Researcher: How does a nanobody grip a surface where hydrophobic side chains lie among lysines and a few acids? It has to cover the greasy part while accommodating the charges around it. The target is a eukaryotic ACB domain-containing protein.

Target sequence: MANTGCQVTARAAICRFARFSVSRFLINLYTMSLDERFNKAAENVKNLKSKPSDEDLLELYGLFKQATVGDVNTSAPGLLDLKGKAKWNAWNGRKGLSQDQAKEQYIAKADSLVSSLGLA

Starting nanobody: QVQLVESGGGLVQAGDSLTLSCAASGRTFRIDLMGWFRQHPGKEREFVASITVKTGRPYYADSVKGRFTISRDDVKNMVYLQMNSLKPEDTAVYYCAAGDVGLAPYNSDFYDYWGQGTQVTVSS

The predicted pose of the binder on its target:
Amino acid sequence: MANTGCQVTARAAICRFARFSVSRFLINLYTMSLDERFNKAAENVKNLKSKPSDEDLLELYGLFKQATVGDVNTSAPGLLDLKGKAKWNAWNGRKGLSQDQAKEQYIAKADSLVSSLGLA
Amino acid sequence: QVQLVESGGGLVQAGDSLTLSCAASGRTFRIDLMGWFRQHPGKEREFVASITVKTGRPYYADSVKGRFTISRDDVKNMVYLQMNSLKPEDTAVYYCAAGDVGLAPYNSDFYDYWGQGTQVTVSS
């Protein structure tokens, strides 16, 4: 119980409680939700100063699909569709992660790329 | 699941303007990027322009920046490419493309849906 035991005056108790409540409220206003952080990361990835490697793009692709759809729900592409297979394999490789876990991993990867490649 | 239909191509003279349109239908709720690629005879498709569905932020190839403008009608799921100051080197088949995952606007590998293409021919 955060607000017990203020015995000095009603004015003092009110001031402390109000100050504490406003501070927690302001802290909550400044923290971004997981979805907001995920959406920001997705925008940042489109605006990197340098092009990410194919491997990094495939990792982000798989995590994004896992984050927004969940486990792979399509059949593997035909043998001659090499690029489609690479994308499908990236998504399938994240099978079993929850959507929230995939969002966290996407954000971490995107932040790493922002640090190494810079934002435009 | 998503169908893209281009229109507005044709034969024009150098210096002319032309507007391409692309209608998207079907399961469009997951689309994150829409855009345009073009293919010159005997060459691979190259990026022209794209637009982020959520933010409306556009991306352009250097060769068209300042001459081409991409825009989107959110309500109709339409994408437009306004092409001004056309040059003979702009002659190509133009393809509308859309992708569920917006990673690399310039990279055709990450666009999942493609139209049939519309011919633009710019004579000197």

Modeller: Every structure and outcome here is predicted, and none is measured. Numbering runs sequentially along each chain, without an antibody scheme. The binder's CDR3 lies against the target's helical Leu57, Leu58, Leu60, Tyr61 and Phe64, with acidic side chains reaching target Lys65, Lys83 and Lys87. Each variant is compared with the template, the best design so far.

Researcher: What does Pro105→Gly do in the binder's CDR3?

Modeller: It is predicted to be strongly deleterious. Proline rests against target Lys46, whereas glycine keeps no stable contact. Binder Leu103 gains target Val45, but hydrogen bonds to target Thr68 and Asn39 disappear, as does binder Phe110's packing against target Lys87. Losing the ring may loosen the loop.

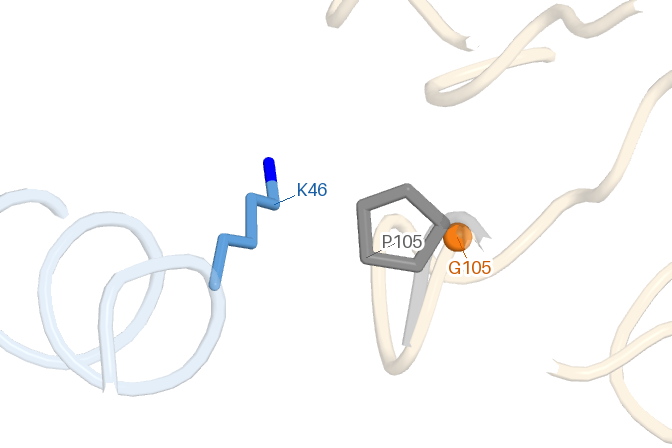
Pro105→Gly beside target Lys46, with the old side chain gray, the new orange and target residues blue. These views use one predicted model apiece and draw its polar contacts as dashes; the discussion ignores those that don't recur across predictions.

Researcher: And Gly102→Pro, in the same loop?

Modeller: That is predicted to be beneficial, and becomes the template. Glycine's backbone hydrogen bond to target Lys46 gives way to proline packing against target Phe64. Binder Asp32 loses its salt bridge to Lys46, and binder Arg30 and Lys54 lose their hydrogen bonds. Nonpolar contact and a stiffer loop plausibly outweigh those losses.

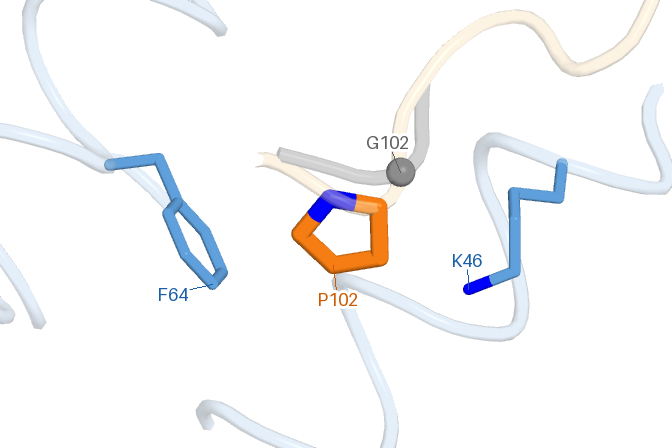
Gly102→Pro with target Lys46 and Phe64.

Researcher: What about lengthening a CDR3 acid with Asp100→Glu?

Modeller: The prediction is beneficial, so Glu100 joins Pro102 in the template. Both acids form a salt bridge with target Lys65. The extra methylene might allow a more comfortable geometry, though the contacts alone don't explain the gain.

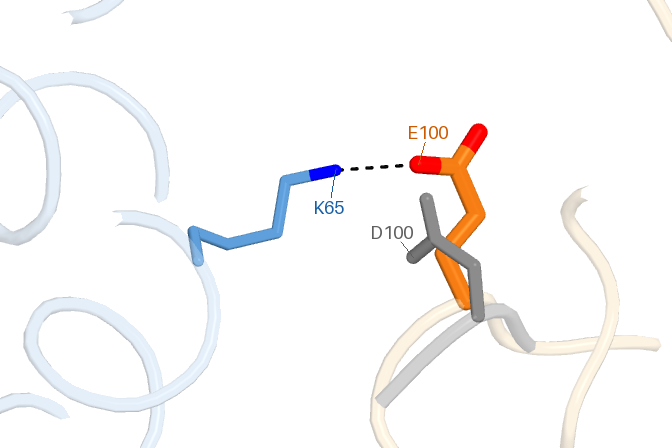
Asp100→Glu with target Lys65.

Researcher: Does Tyr111→Asp suit CDR3?

Modeller: It is predicted to be severely deleterious. Either residue makes a backbone hydrogen bond to target Lys87, but binder Ala104 loses its contact with target Leu57. Perhaps the tyrosine ring supports the loop's shape. The template keeps it.

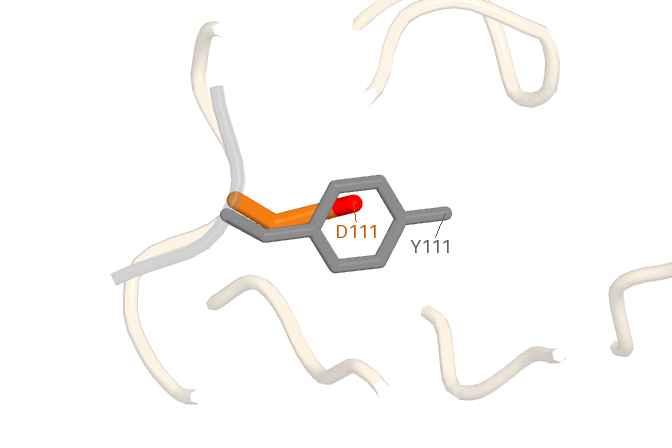
Tyr111→Asp, with no target residue near enough to be drawn.

Researcher: Suppose CDR3 takes Asp109→Leu.

Modeller: A strongly deleterious effect is predicted. Aspartate forms a salt bridge with target Lys83, although it also sits near the like charge of target Asp54. Leucine keeps the backbone bond to target Lys87 and packs against target Leu58, Lys83 and Lys87, while binder Asn107 gains a hydrogen bond to Asp54. Those gains apparently cannot replace a polar partner for Lys83.

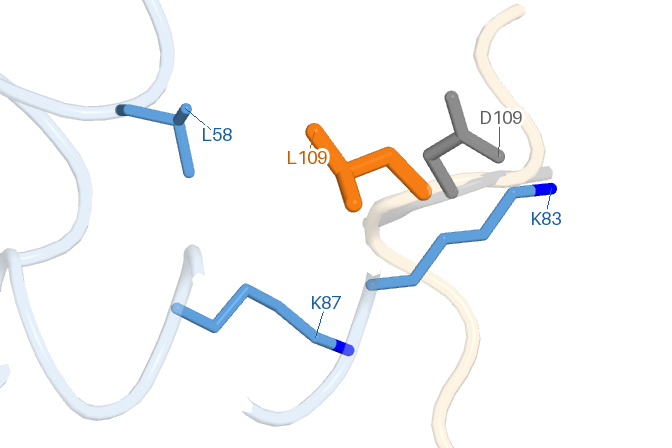
Asp109→Leu with target Leu58, Lys83 and Lys87.

Researcher: How does its neighbour respond to Phe110→Val?

Modeller: This is predicted to be neutral, leaving the template as it is. Phenylalanine lies against target Leu57, Leu58, Tyr61 and Lys87, while valine only grazes the last two. Binder Arg30 picks up target Val69. The ring seems less essential than its contacts suggest.

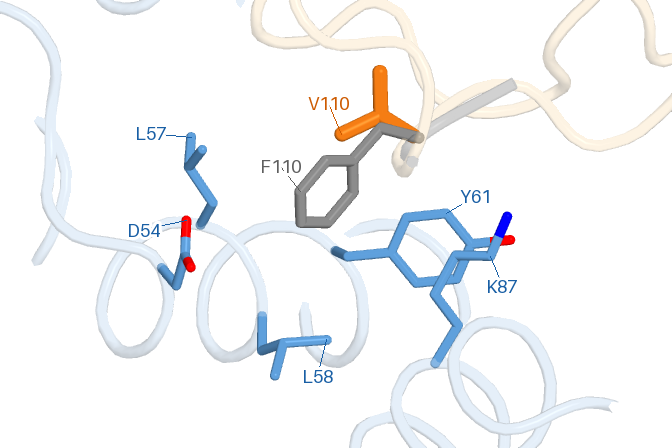
Phe110→Val with target Asp54, Leu57, Leu58, Tyr61 and Lys87.

Researcher: Back at binder position 105, what of Pro105→Leu?

Modeller: It comes out as strongly deleterious in the prediction. Leucine packs against target Lys46 just as proline does, so the contacts don't account for it. With glycine also faring badly, I infer that proline's backbone constraint is what matters.

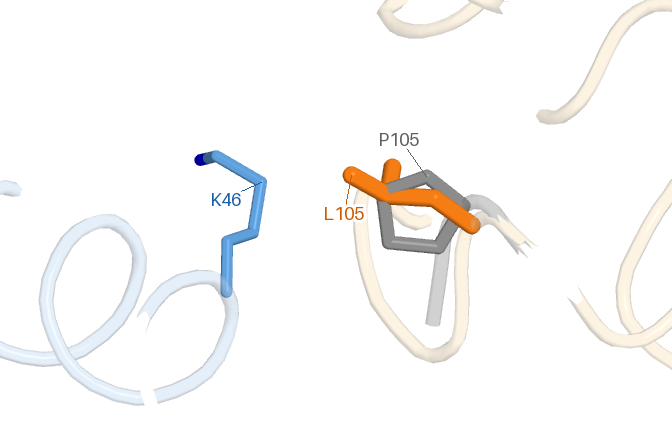
Pro105→Leu with target Lys46.

Researcher: And Pro102→Met in CDR3?

Modeller: Methionine is predicted to be highly deleterious. It retains target Phe64, adds target Ala42 and makes a backbone hydrogen bond to the target's Tyr106. Extra contacts are evidently no guarantee, and a long, flexible chain may fit poorly where the compact ring sits. Pro102 stays.

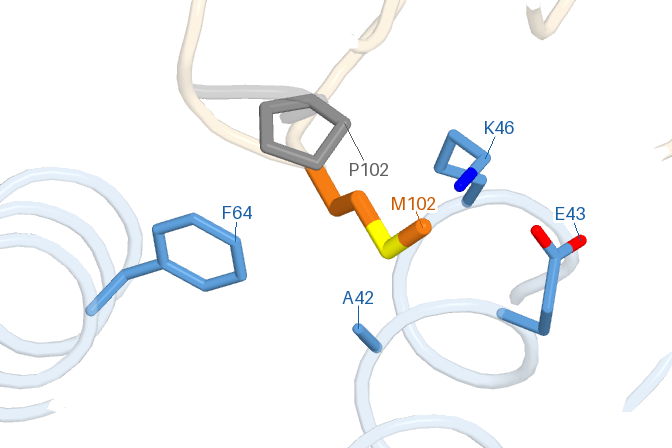
Pro102→Met with target Ala42, Glu43, Lys46 and Phe64.

Researcher: What happens with Asp109→Asn in that loop?

Modeller: The predicted effect is neutral, and Asp109 stays. Asparagine replaces the salt bridge to target Lys83 with a hydrogen bond, keeps the backbone bond to target Lys87 and removes the like charge near target Asp54. Taken with leucine, this suggests that the position needs polarity more than charge.

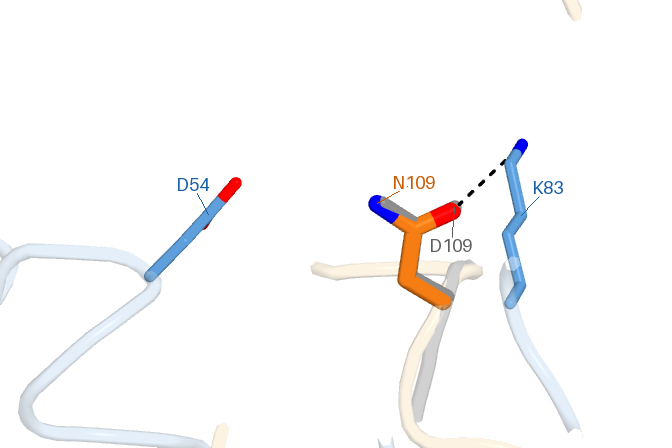
Asp109→Asn with target Asp54 and Lys83.

Researcher: How about Phe110→Asp next door?

Modeller: That substitution is predicted to be deleterious. Aspartate gives up the ring's packing against target Leu57, Leu58 and Tyr61, and only brushes target Lys87. Binder Ala104 also loses Leu57. Since valine is tolerated, the likely problem is a charge beside this hydrophobic patch.

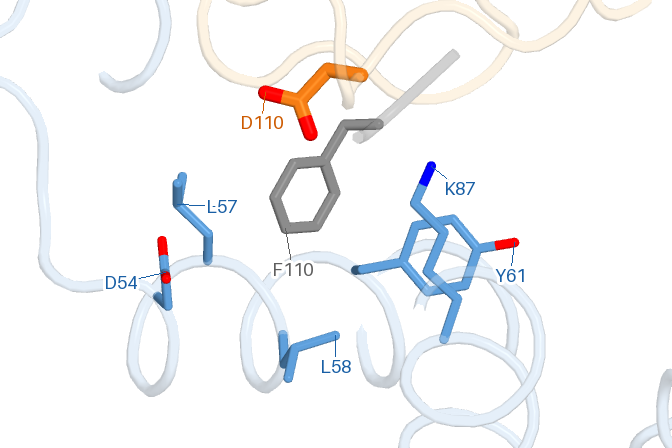
Phe110→Asp with target Asp54, Leu57, Leu58, Tyr61 and Lys87.

Researcher: What does the binder make of Pro102→Leu?

Modeller: The prediction is severely deleterious. Proline sits against target Phe64, but with leucine no reliable binding arrangement emerges, so there are no new contacts to interpret. The results with methionine and glycine fit a preference for something compact and rigid.

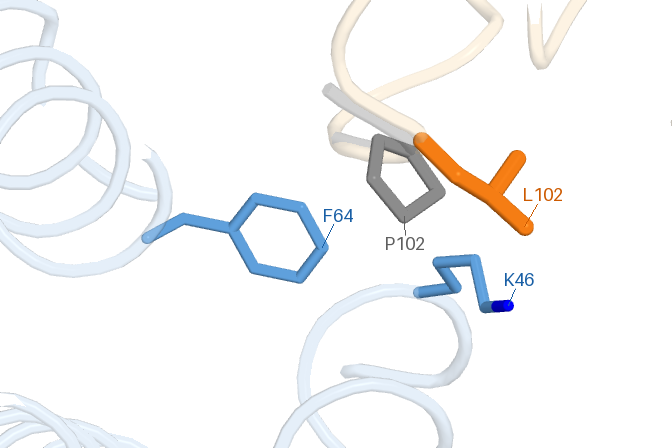
Pro102→Leu with target Lys46 and Phe64.

Researcher: Turning to CDR2, what about Thr52→Lys?

Modeller: Lysine is predicted to be strongly deleterious. Threonine packs against target Lys46. Lysine keeps that contact and adds packing and a salt bridge with target Glu43, but brings its positive charge close to Lys46. Repulsion or crowding may outweigh the new pairing, and Thr52 remains.

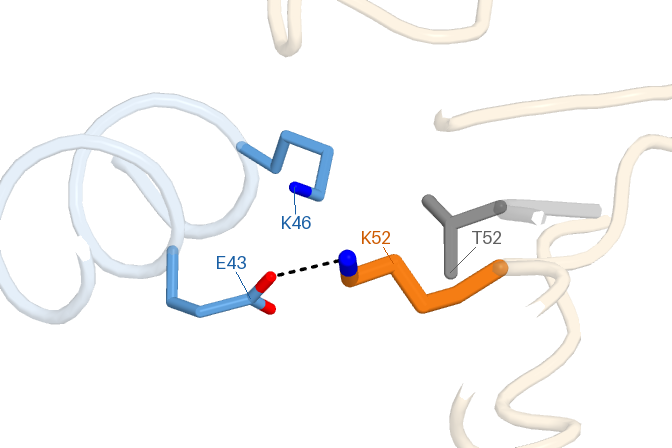
Thr52→Lys with target Glu43 and Lys46.

Researcher: And a larger ring in CDR3, Tyr106→Trp?

Modeller: That is predicted to be neutral. Tyrosine lies against Lys51 in a target loop, and tryptophan extends the contact to target Pro52. Binder Pro102 also gains a backbone hydrogen bond to target Lys46. Either aromatic seems adequate, and the template keeps tyrosine.

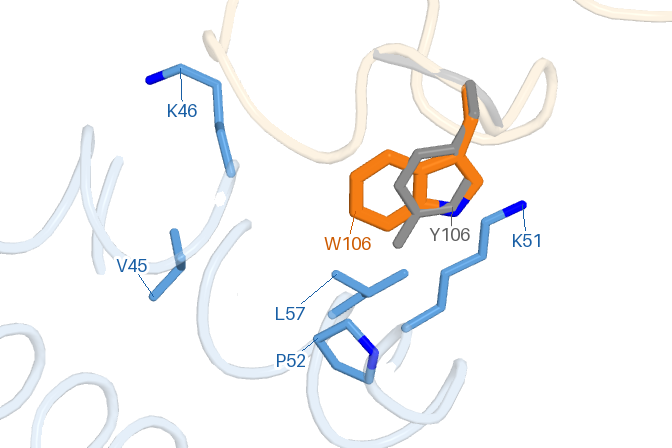
Tyr106→Trp with target Val45, Lys46, Lys51, Pro52 and Leu57.

Researcher: In CDR1, what does Asp32→Asn do?

Modeller: A beneficial effect is predicted, and Asn32 enters the template. Both residues make only glancing contact with target Phe64, while binder Thr55 now packs against target Glu43. Asp32 lost its salt bridge when Pro102 arrived, so removing an unpartnered charge near a hydrophobic surface may be what helps.

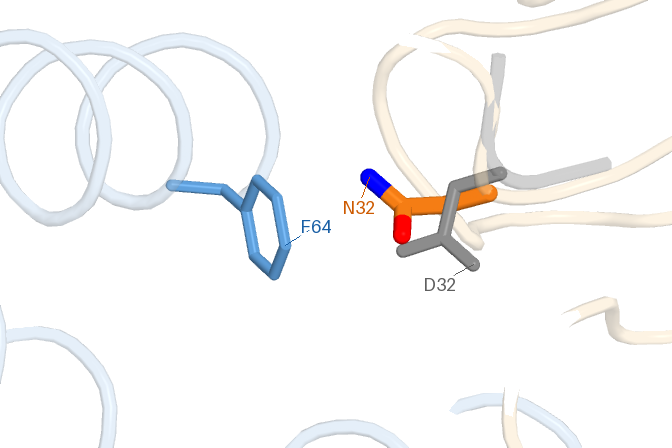
Asp32→Asn with target Phe64.

Researcher: What about Thr55→Tyr in CDR2?

Modeller: It is neutral in the prediction, so threonine stays. Both side chains pack against target Glu43, and binder Pro102 gains a backbone hydrogen bond to target Lys46. The added bulk seems to be accommodated without advantage.

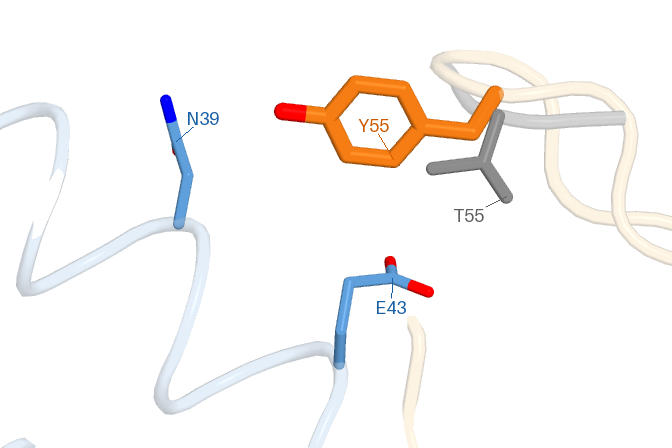
Thr55→Tyr with target Asn39 and Glu43.

Researcher: Which design is best overall?

Modeller: The one carrying Gly102→Pro, Asp100→Glu and Asp32→Asn. It is predicted to be a large improvement on the start, with a confidently modelled interface.

Final nanobody: QVQLVESGGGLVQAGDSLTLSCAASGRTFRINLMGWFRQHPGKEREFVASITVKTGRPYYADSVKGRFTISRDDVKNMVYLQMNSLKPEDTAVYYCAAGEVPLAPYNSDFYDYWGQGTQVTVSS

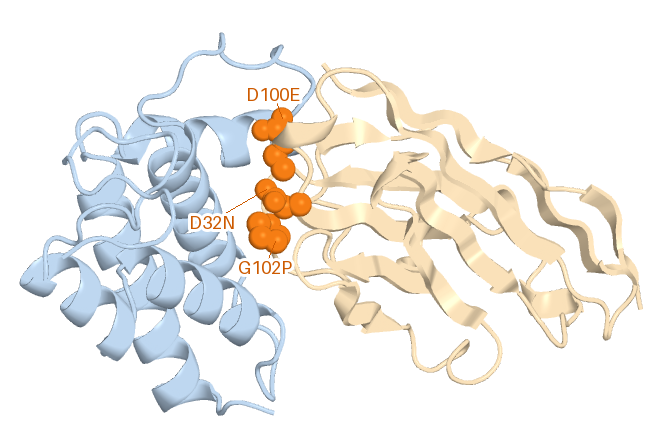
The final complex, with the target pale blue, the binder pale orange and side chains that differ from the start as orange spheres.

Researcher: So what does this target want from a binder?

Modeller: The predictions favor a well-shaped CDR3 with a nonpolar centre. Binder Val101, Leu103, Ala104 and Phe110 cover the patch around target Leu57, Tyr61 and Phe64, though the first three are not varied here. Proline is preferred at binder positions 102 and 105, and tyrosine over aspartate at 111. Position 110 accepts phenylalanine or valine, and 106 either tyrosine or tryptophan.

Around that centre, they favor polar partners for the target's lysines: glutamate at binder position 100 for Lys65, and aspartate or asparagine at 109 for Lys83. Binder Asp112 pairs with target Lys87, while CDR2's Lys54, Arg57 and Tyr59 hydrogen-bond to target Asn39 and Asn47, all without substitutions to test them. With Pro102 present, uncharged asparagine is preferred at binder position 32.

The predictions argue against long hydrophobic side chains at binder position 102, glycine or leucine at 105, leucine at 109, an acid at 110 or 111, and lysine at 52 beside target Lys46, even where such a substitution adds contacts.